Researcher: The target is a Bet v I/Major latex protein domain-containing protein from Poales.

Target sequence: MASKVELVVEVKSPADKLWTGMRESTELFPKIFPEQYKSIETVEGDGKSAGTVRLIKYTEGVPMVTFAKEKVEVADDEKKLVSYSVVDGELVSFYKNFRVTVQVTDKGSADGVGAVVNWTMDFDKASDEVPEPDVIKETAAKTFHDLDDYLLKN

Starting minibinder: SDLEEFRRLLFSDDDDDDGGSISFREFVERARDAIEFYVERRRRNGESSPAADAIITKALYILLLAFPLF

Structure prediction before any mutation:
Amino acid sequence: MASKVELVVEVKSPADKLWTGMRESTELFPKIFPEQYKSIETVEGDGKSAGTVRLIKYTEGVPMVTFAKEKVEVADDEKKLVSYSVVDGELVSFYKNFRVTVQVTDKGSADGVGAVVNWTMDFDKASDEVPEPDVIKETAAKTFHDLDDYLLKN
Amino acid sequence: SDLEEFRRLLFSDDDDDDGGSISFREFVERARDAIEFYVERRRRNGESSPAADAIITKALYILLLAFPLF
Repeated sequence: MASKVELVVEVKSPADKLWTGMRESTELFPKIFPEQYKSIETVEGDGKSAGTVRLIKYTEGVPMVTFAKEKVEVADDEKKLVSYSVVDGELVSFYKNFRVTVQVTDKGSADGVGAVVNWTMDFDKASDEVPEPDVIKETAAKTFHDLDDYLLKN
Repeated sequence: SDLEEFRRLLFSDDDDDDGGSISFREFVERARDAIEFYVERRRRNGESSPAADAIITKALYILLLAFPLF
């Protein structure tokens, strides 16, 4: 059964700044979140465009999970839209056809400050016993807010 | 519900906190405690089995700690 989780996050950084930070996550995330990410490497493609495959290795402080491979399916800098699939790692034993789409837009304030993140996750549960992934909305929101906090200071 | 209590264990202190974010290490401890609480309640209520508990435990760790990159 195909399922979807949707999240809207408001951040303080301008859309261009947030987008750039997201698109530089291969280099940036091990620096921002060193207790979580041991390394992120591009193993296929140019690192940003469709067809890019990234290998994420988690630190030993992350229980039960050691790695993931992500493939970029769509990257559109004009629309500030990226979509990627998780194609390998512990996650794929529980969630099949796992795809995330993120689009960043300007908040539209008079100052032109701030952005809105539209985050969507599409997936199939591997079995009925796999939990609905509702809680991932809160961890995704936390990650966007933590990235935003970093960008505002740097 | 048990899932609502699970979320409360993970995140409720953030709403009432003195304004500080918690470290990743503390969040992992909260996740462990919340997952154990959720699985224990399901077992007591006859809603689960050891096999189901293992699946739920690992999937929740993945969702909480290994979210997809951008």

Modeller: All structures and binding outcomes here are computed predictions, not measurements.

Researcher: What does D16E do in the binder's first loop?

Modeller: Computed binding stays about level. Glutamate keeps the charge and adds a little length, but neither residue makes lasting contact with the target.

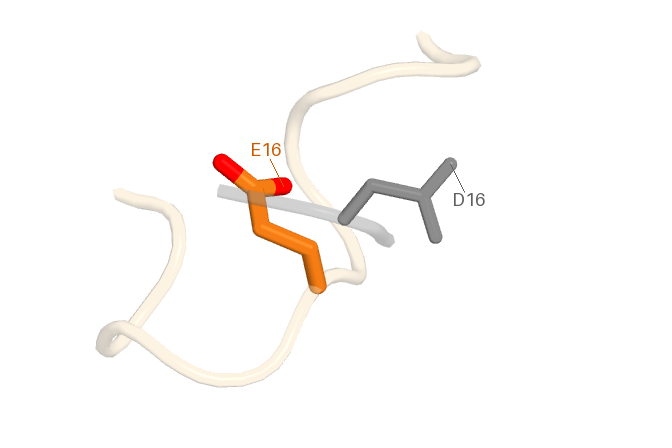
Binder D16E, with no target residue near enough to draw; close-ups show old side chains gray, new ones orange and target residues blue. These views use one predicted model apiece and draw its polar contacts as dashes; only those that persist from model to model count as bonds in the text.

Researcher: And A59Y, in helix 3?

Modeller: Predicted affinity decreases. Alanine sits against target F94 and P131. Tyrosine reaches further, hydrogen bonding to target Y95 and the P131 backbone, but binder I55 loses target E129 and V130, and binder L60 loses P131. The ring probably crowds the helix out of its close fit.

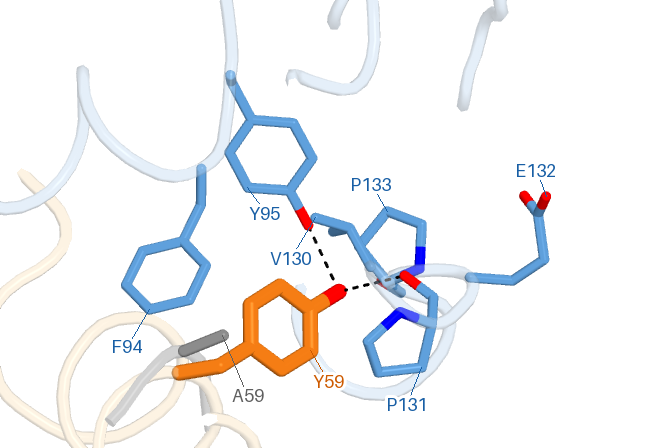
A59Y with target F94, Y95, V130, P131 and P133.

Researcher: What about Y61V, on the same helix?

Modeller: Predicted affinity hardly moves. Tyrosine touches target P63 and M64, while valine reaches only P63, and binder L65 loses target V62. The ring seems dispensable.

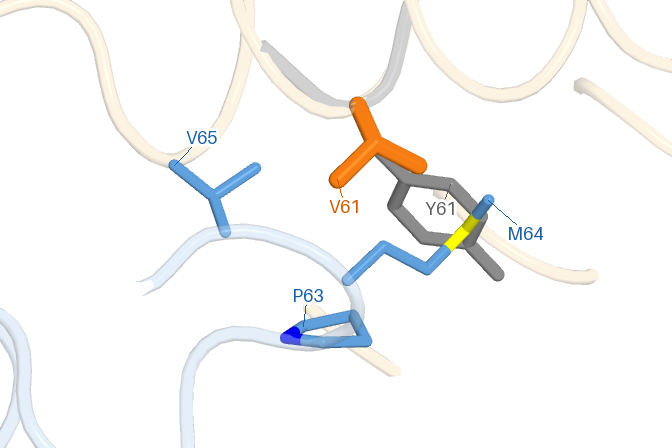
Y61V beside target P63, M64 and V65.

Researcher: How does F24S in helix 2 fare with T57F in helix 3?

Modeller: The pair is expected to hurt. Binder F24 lies against target E35, Q36 and V62; serine keeps only E35, hydrogen bonding to its backbone. F57 rests on target M64, which threonine only grazed, but binder V28 and L65 lose target P63. Lost packing may outweigh the gain, though neither mutation is isolated.

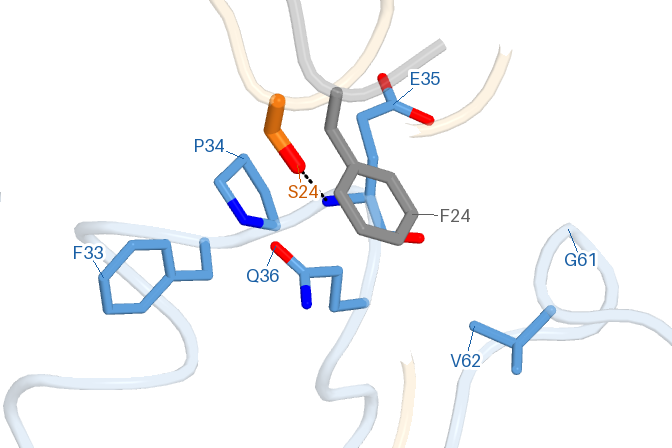
F24S with target E35, Q36 and V62.

Researcher: What happens with L65W and A66I, where helix 3 meets the tail?

Modeller: Computed binding goes down. Tryptophan keeps leucine's contacts and adds packing against target Q36. Isoleucine trades alanine's contact with target V65 for A68 and L91, and gains a backbone hydrogen bond to Y58. Meanwhile binder K58 loses target M64 and E90, so the combined bulk may shift the helix.

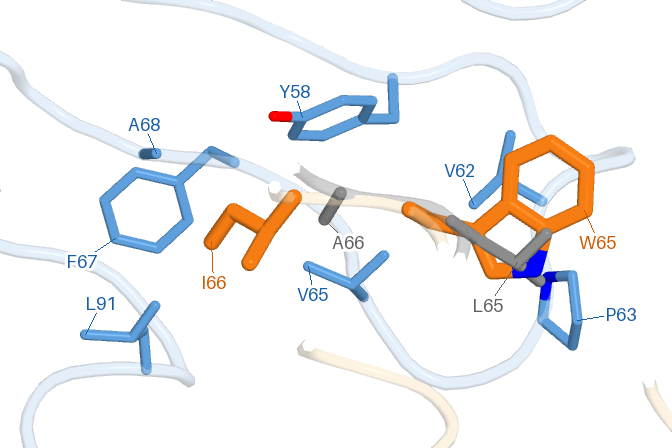
L65W and A66I among target Y58, V62, P63, V65, A68 and L91.

Researcher: And L69P, in the tail?

Modeller: Predicted affinity increases, and this variant becomes the baseline. Proline retains leucine's contacts with target F29, Y37, I40 and I56 and also presses against E70. Backbone hydrogen bonds to target E70 and Y84 give way to a bond with R54. Proline restricts the backbone, which plausibly holds the tail in shape for this largely hydrophobic pocket.

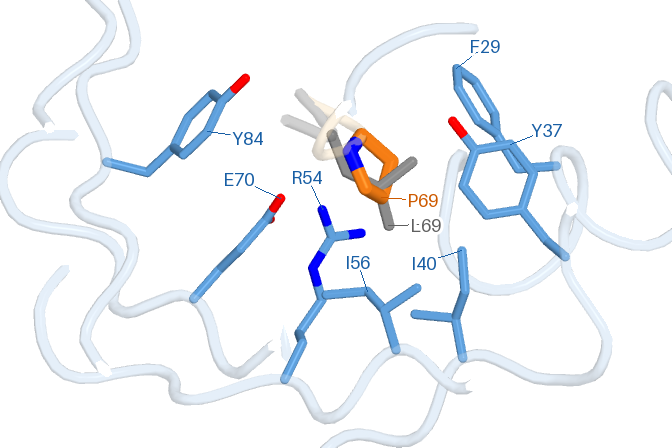
L69P among target F29, Y37, I40, R54, I56, E70 and Y84.

Researcher: What about I62V in helix 3, with A66G in the tail?

Modeller: Computed binding is essentially unchanged. Valine keeps isoleucine's target partners, V65, E90, L91 and F94. Glycine gives up alanine's packing against target Y58 and V65 but preserves the backbone hydrogen bond to Y58. Binder F67 also bonds to Y58 while losing target W119, so gains and losses may cancel.

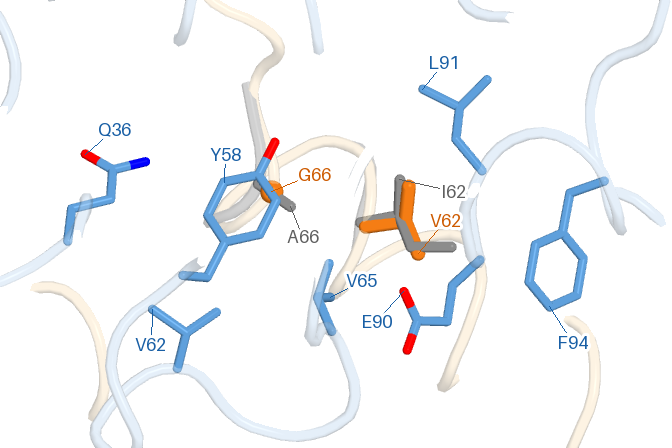
I62V and A66G with target Y58, V65, E90, L91 and F94.

Researcher: And A66Y?

Modeller: This mutation is expected to hurt. Tyrosine exchanges alanine's packing for target A68, V86 and L91, and hydrogen bonds to E70. However, binder L63 loses target I136 and T139, and binder F67 also loses T139. As with A59Y, a large ring appears to displace its neighbors.

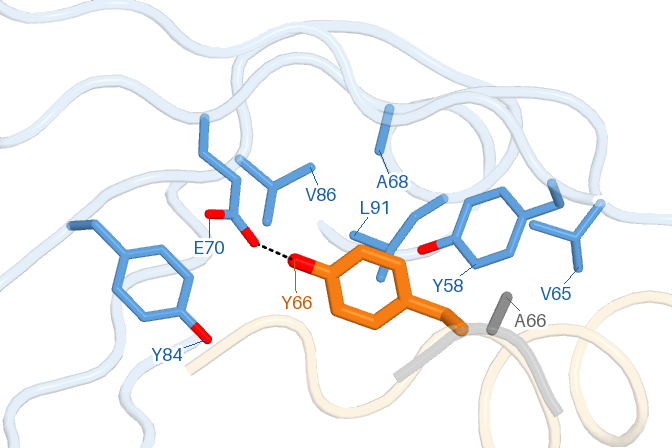
A66Y with target Y58, A68, E70, V86 and L91.

Researcher: What does F27R do in helix 2?

Modeller: It makes little difference to predicted affinity. In this baseline, phenylalanine has no persistent target contact. Arginine lies against target K142, where repulsion between positive charges may offset the added packing.

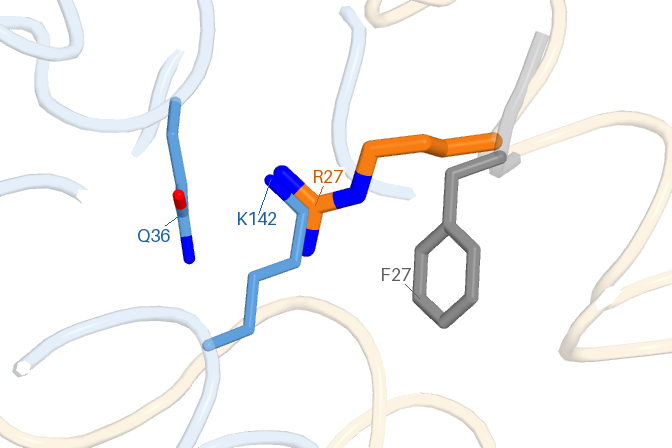
F27R near target Q36 and K142.

Researcher: What about I62V alone?

Modeller: Computed binding goes down. The shorter side chain keeps target V65, L91 and F94 but loses E90, while binder P68 and F70 lose target F98 and Y84, respectively. Isoleucine may fill this patch better. That depends on context, since valine alongside A66G keeps E90 and leaves predicted affinity level.

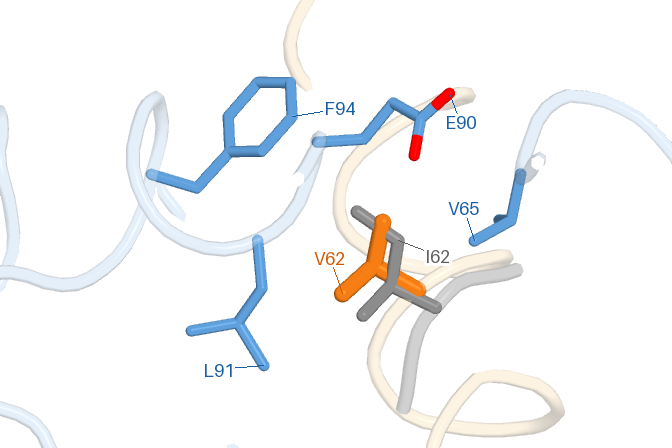
I62V with target V65, E90, L91 and F94.

Researcher: How does D16E fare on the L69P baseline?

Modeller: Predicted affinity is again about the same. Loop position 16 still makes no sustained target contact, although binder P68 now touches target E70.

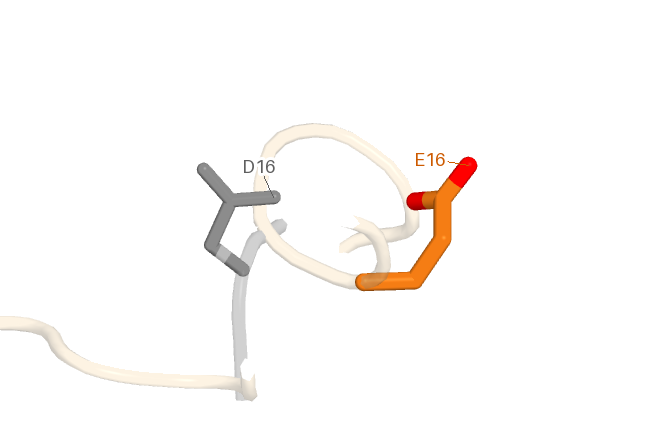
D16E, with no target residue close enough to show.

Researcher: And D15G next door?

Modeller: No appreciable effect on binding is expected. Glycine removes a charge and allows more flexibility, but neither residue engages the target.

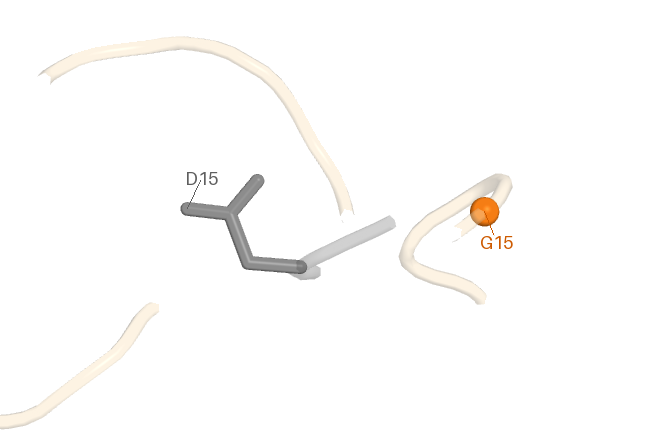
D15G, with the old binder overlaid on the new pose and no target residue nearby.

Researcher: What about L9D in helix 1, together with D16E?

Modeller: Computed binding goes up, and both mutations enter the baseline. Neither position holds a target contact before or after, so contacts don't explain it. D16E alone is neutral, which points to L9D or the combination, but L9D is not examined separately.

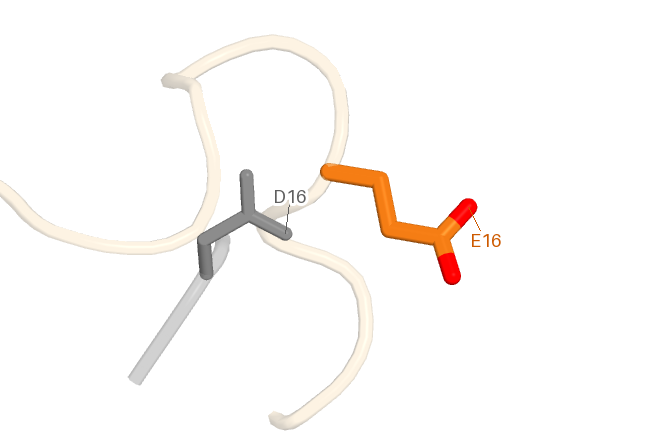
D16E, with the old binder superimposed on the new pose and no target residue within range.

Researcher: What does L64V do in helix 3?

Modeller: Predicted affinity holds steady. Both side chains touch target V135, so a smaller hydrophobic residue appears sufficient.

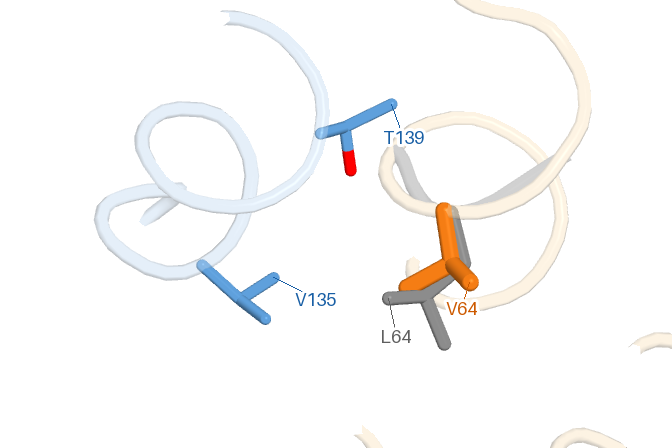
L64V beside target V135 and T139.

Researcher: And F27R with L63I, in helices 2 and 3?

Modeller: Together they are expected to hurt. Arginine again brings its charge near target K142, where phenylalanine had no regular contact. Isoleucine keeps leucine's target partners, Y95, P133, V135 and I136, and the backbone hydrogen bond to T139. F27R was neutral on the previous baseline, making L63I the likelier cause, though its contacts reveal no reason.

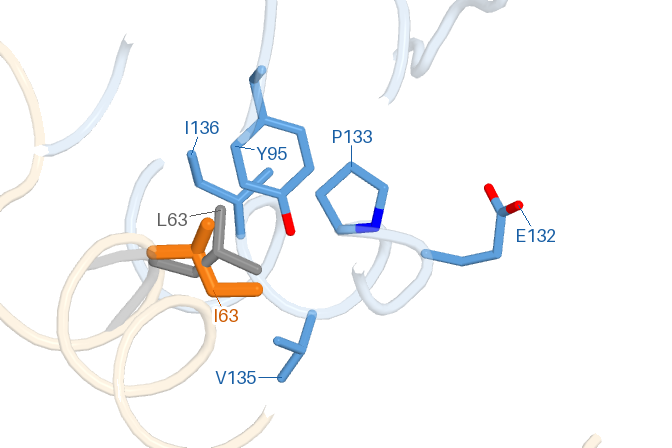
L63I with target Y95, P133, V135 and I136.

Researcher: How about G20R in the first loop, with Y38M in helix 2?

Modeller: Computed binding barely changes. Neither position has a stable target contact in either form. Binder R7 comes near the similarly charged target K137, without an evident cost.

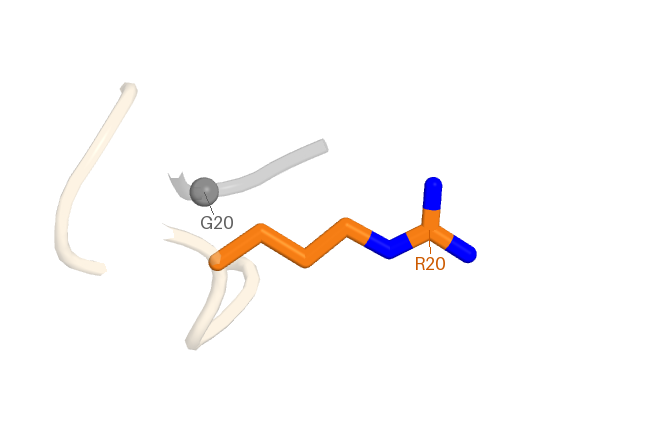
G20R, with no target residue near enough to appear.

Researcher: And G19A in that loop, with A66G?

Modeller: Predicted affinity remains similar. Position 19 stays out of contact. Glycine at 66 again loses alanine's packing but keeps its backbone hydrogen bond to target Y58, and binder F67 again bonds to Y58 while leaving W119. The backbone may matter more here than the methyl group.

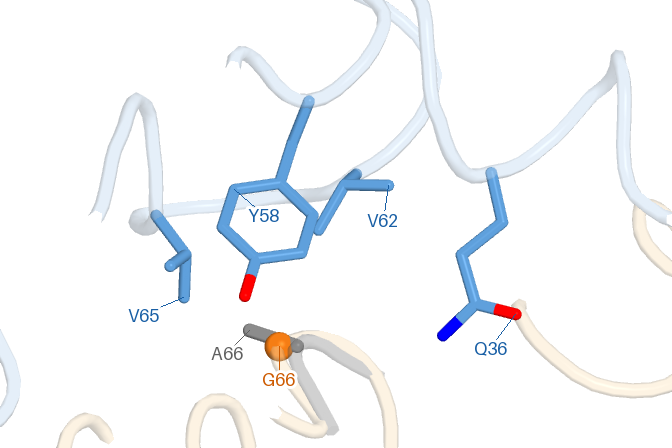
A66G with target Q36, Y58, V62 and V65.

Researcher: What does L63I do by itself?

Modeller: Predicted affinity decreases. The hydrophobic partners remain, but the backbone hydrogen bond to target T139 disappears, and binder P68 loses target F98. That bond survives in the variant with F27R, so its loss cannot be the whole explanation. Isoleucine branches closer to the backbone and may suit this helical site less well.

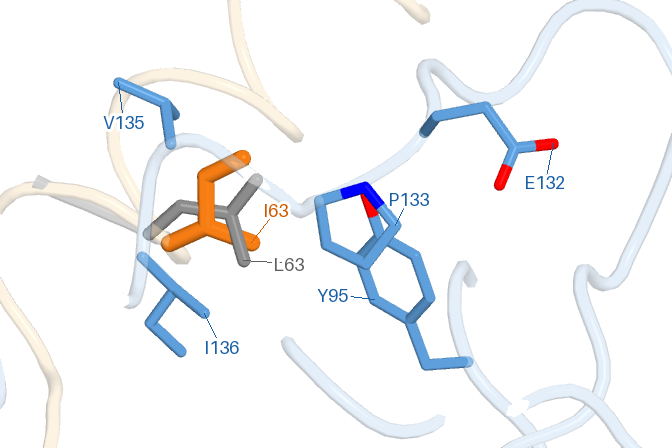
L63I among target Y95, P133, V135 and I136.

Researcher: And L3N, in helix 1?

Modeller: Computed binding goes down. Leucine only brushes target P131 and E132, and asparagine only brushes E132 and D134. Such faint contacts explain little; asparagine's weaker helix preference may contribute.

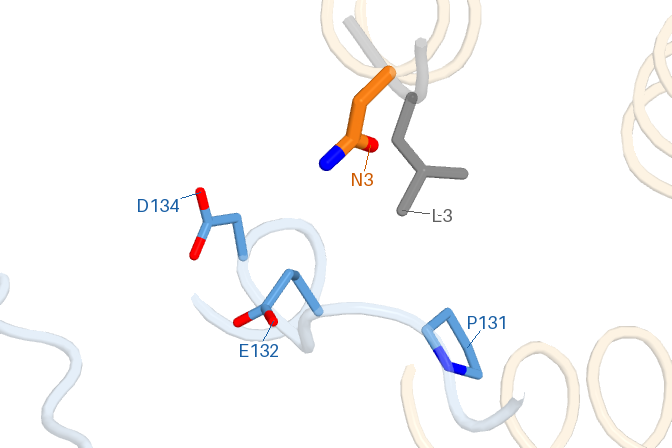
L3N near target P131, E132 and D134.

Researcher: Which design is best overall?

Modeller: The one carrying L9D, D16E and L69P. Its predicted binding is far better than the starting design's, and its modelled interface is confident.

Final sequence: SDLEEFRRDLFSDDDEDDGGSISFREFVERARDAIEFYVERRRRNGESSPAADAIITKALYILLLAFPPF

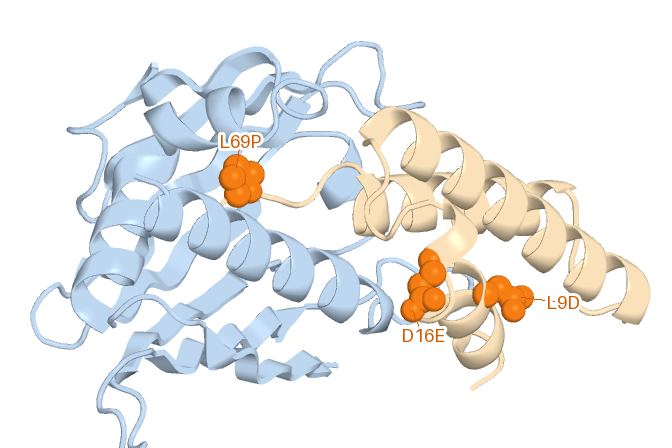
The final complex, with the target pale blue, the binder pale orange and side chains that differ from the start as orange spheres.

Researcher: What does this target want from a binder?

Modeller: The predictions favor a closely fitted helix 3 followed by a hydrophobic tail. On the helix, they favor small A59 against target F94 and P131, I62 against target V65, L91 and F94, and L63 against target Y95, P133, V135 and I136. Positions 61 and 64 tolerate valine.

In the tail, they favor alanine or glycine at 66, with its backbone bonded to target Y58, and proline at 69 among target F29, Y37, I40 and I56. Binder F67 and F70 supply aromatic packing around target T143, though no variant changes them. Outside this core, binder F24 covers target E35, Q36 and V62, and binder R7 forms a salt bridge with target E138.

The predictions also favor keeping L3 and the D9/E16 pair, for reasons the contacts leave unclear. They argue against bulky residues at 59 or 66, isoleucine at 63, and valine at 62 alone. Extra contacts from a larger side chain are not expected to help when its neighbors lose theirs.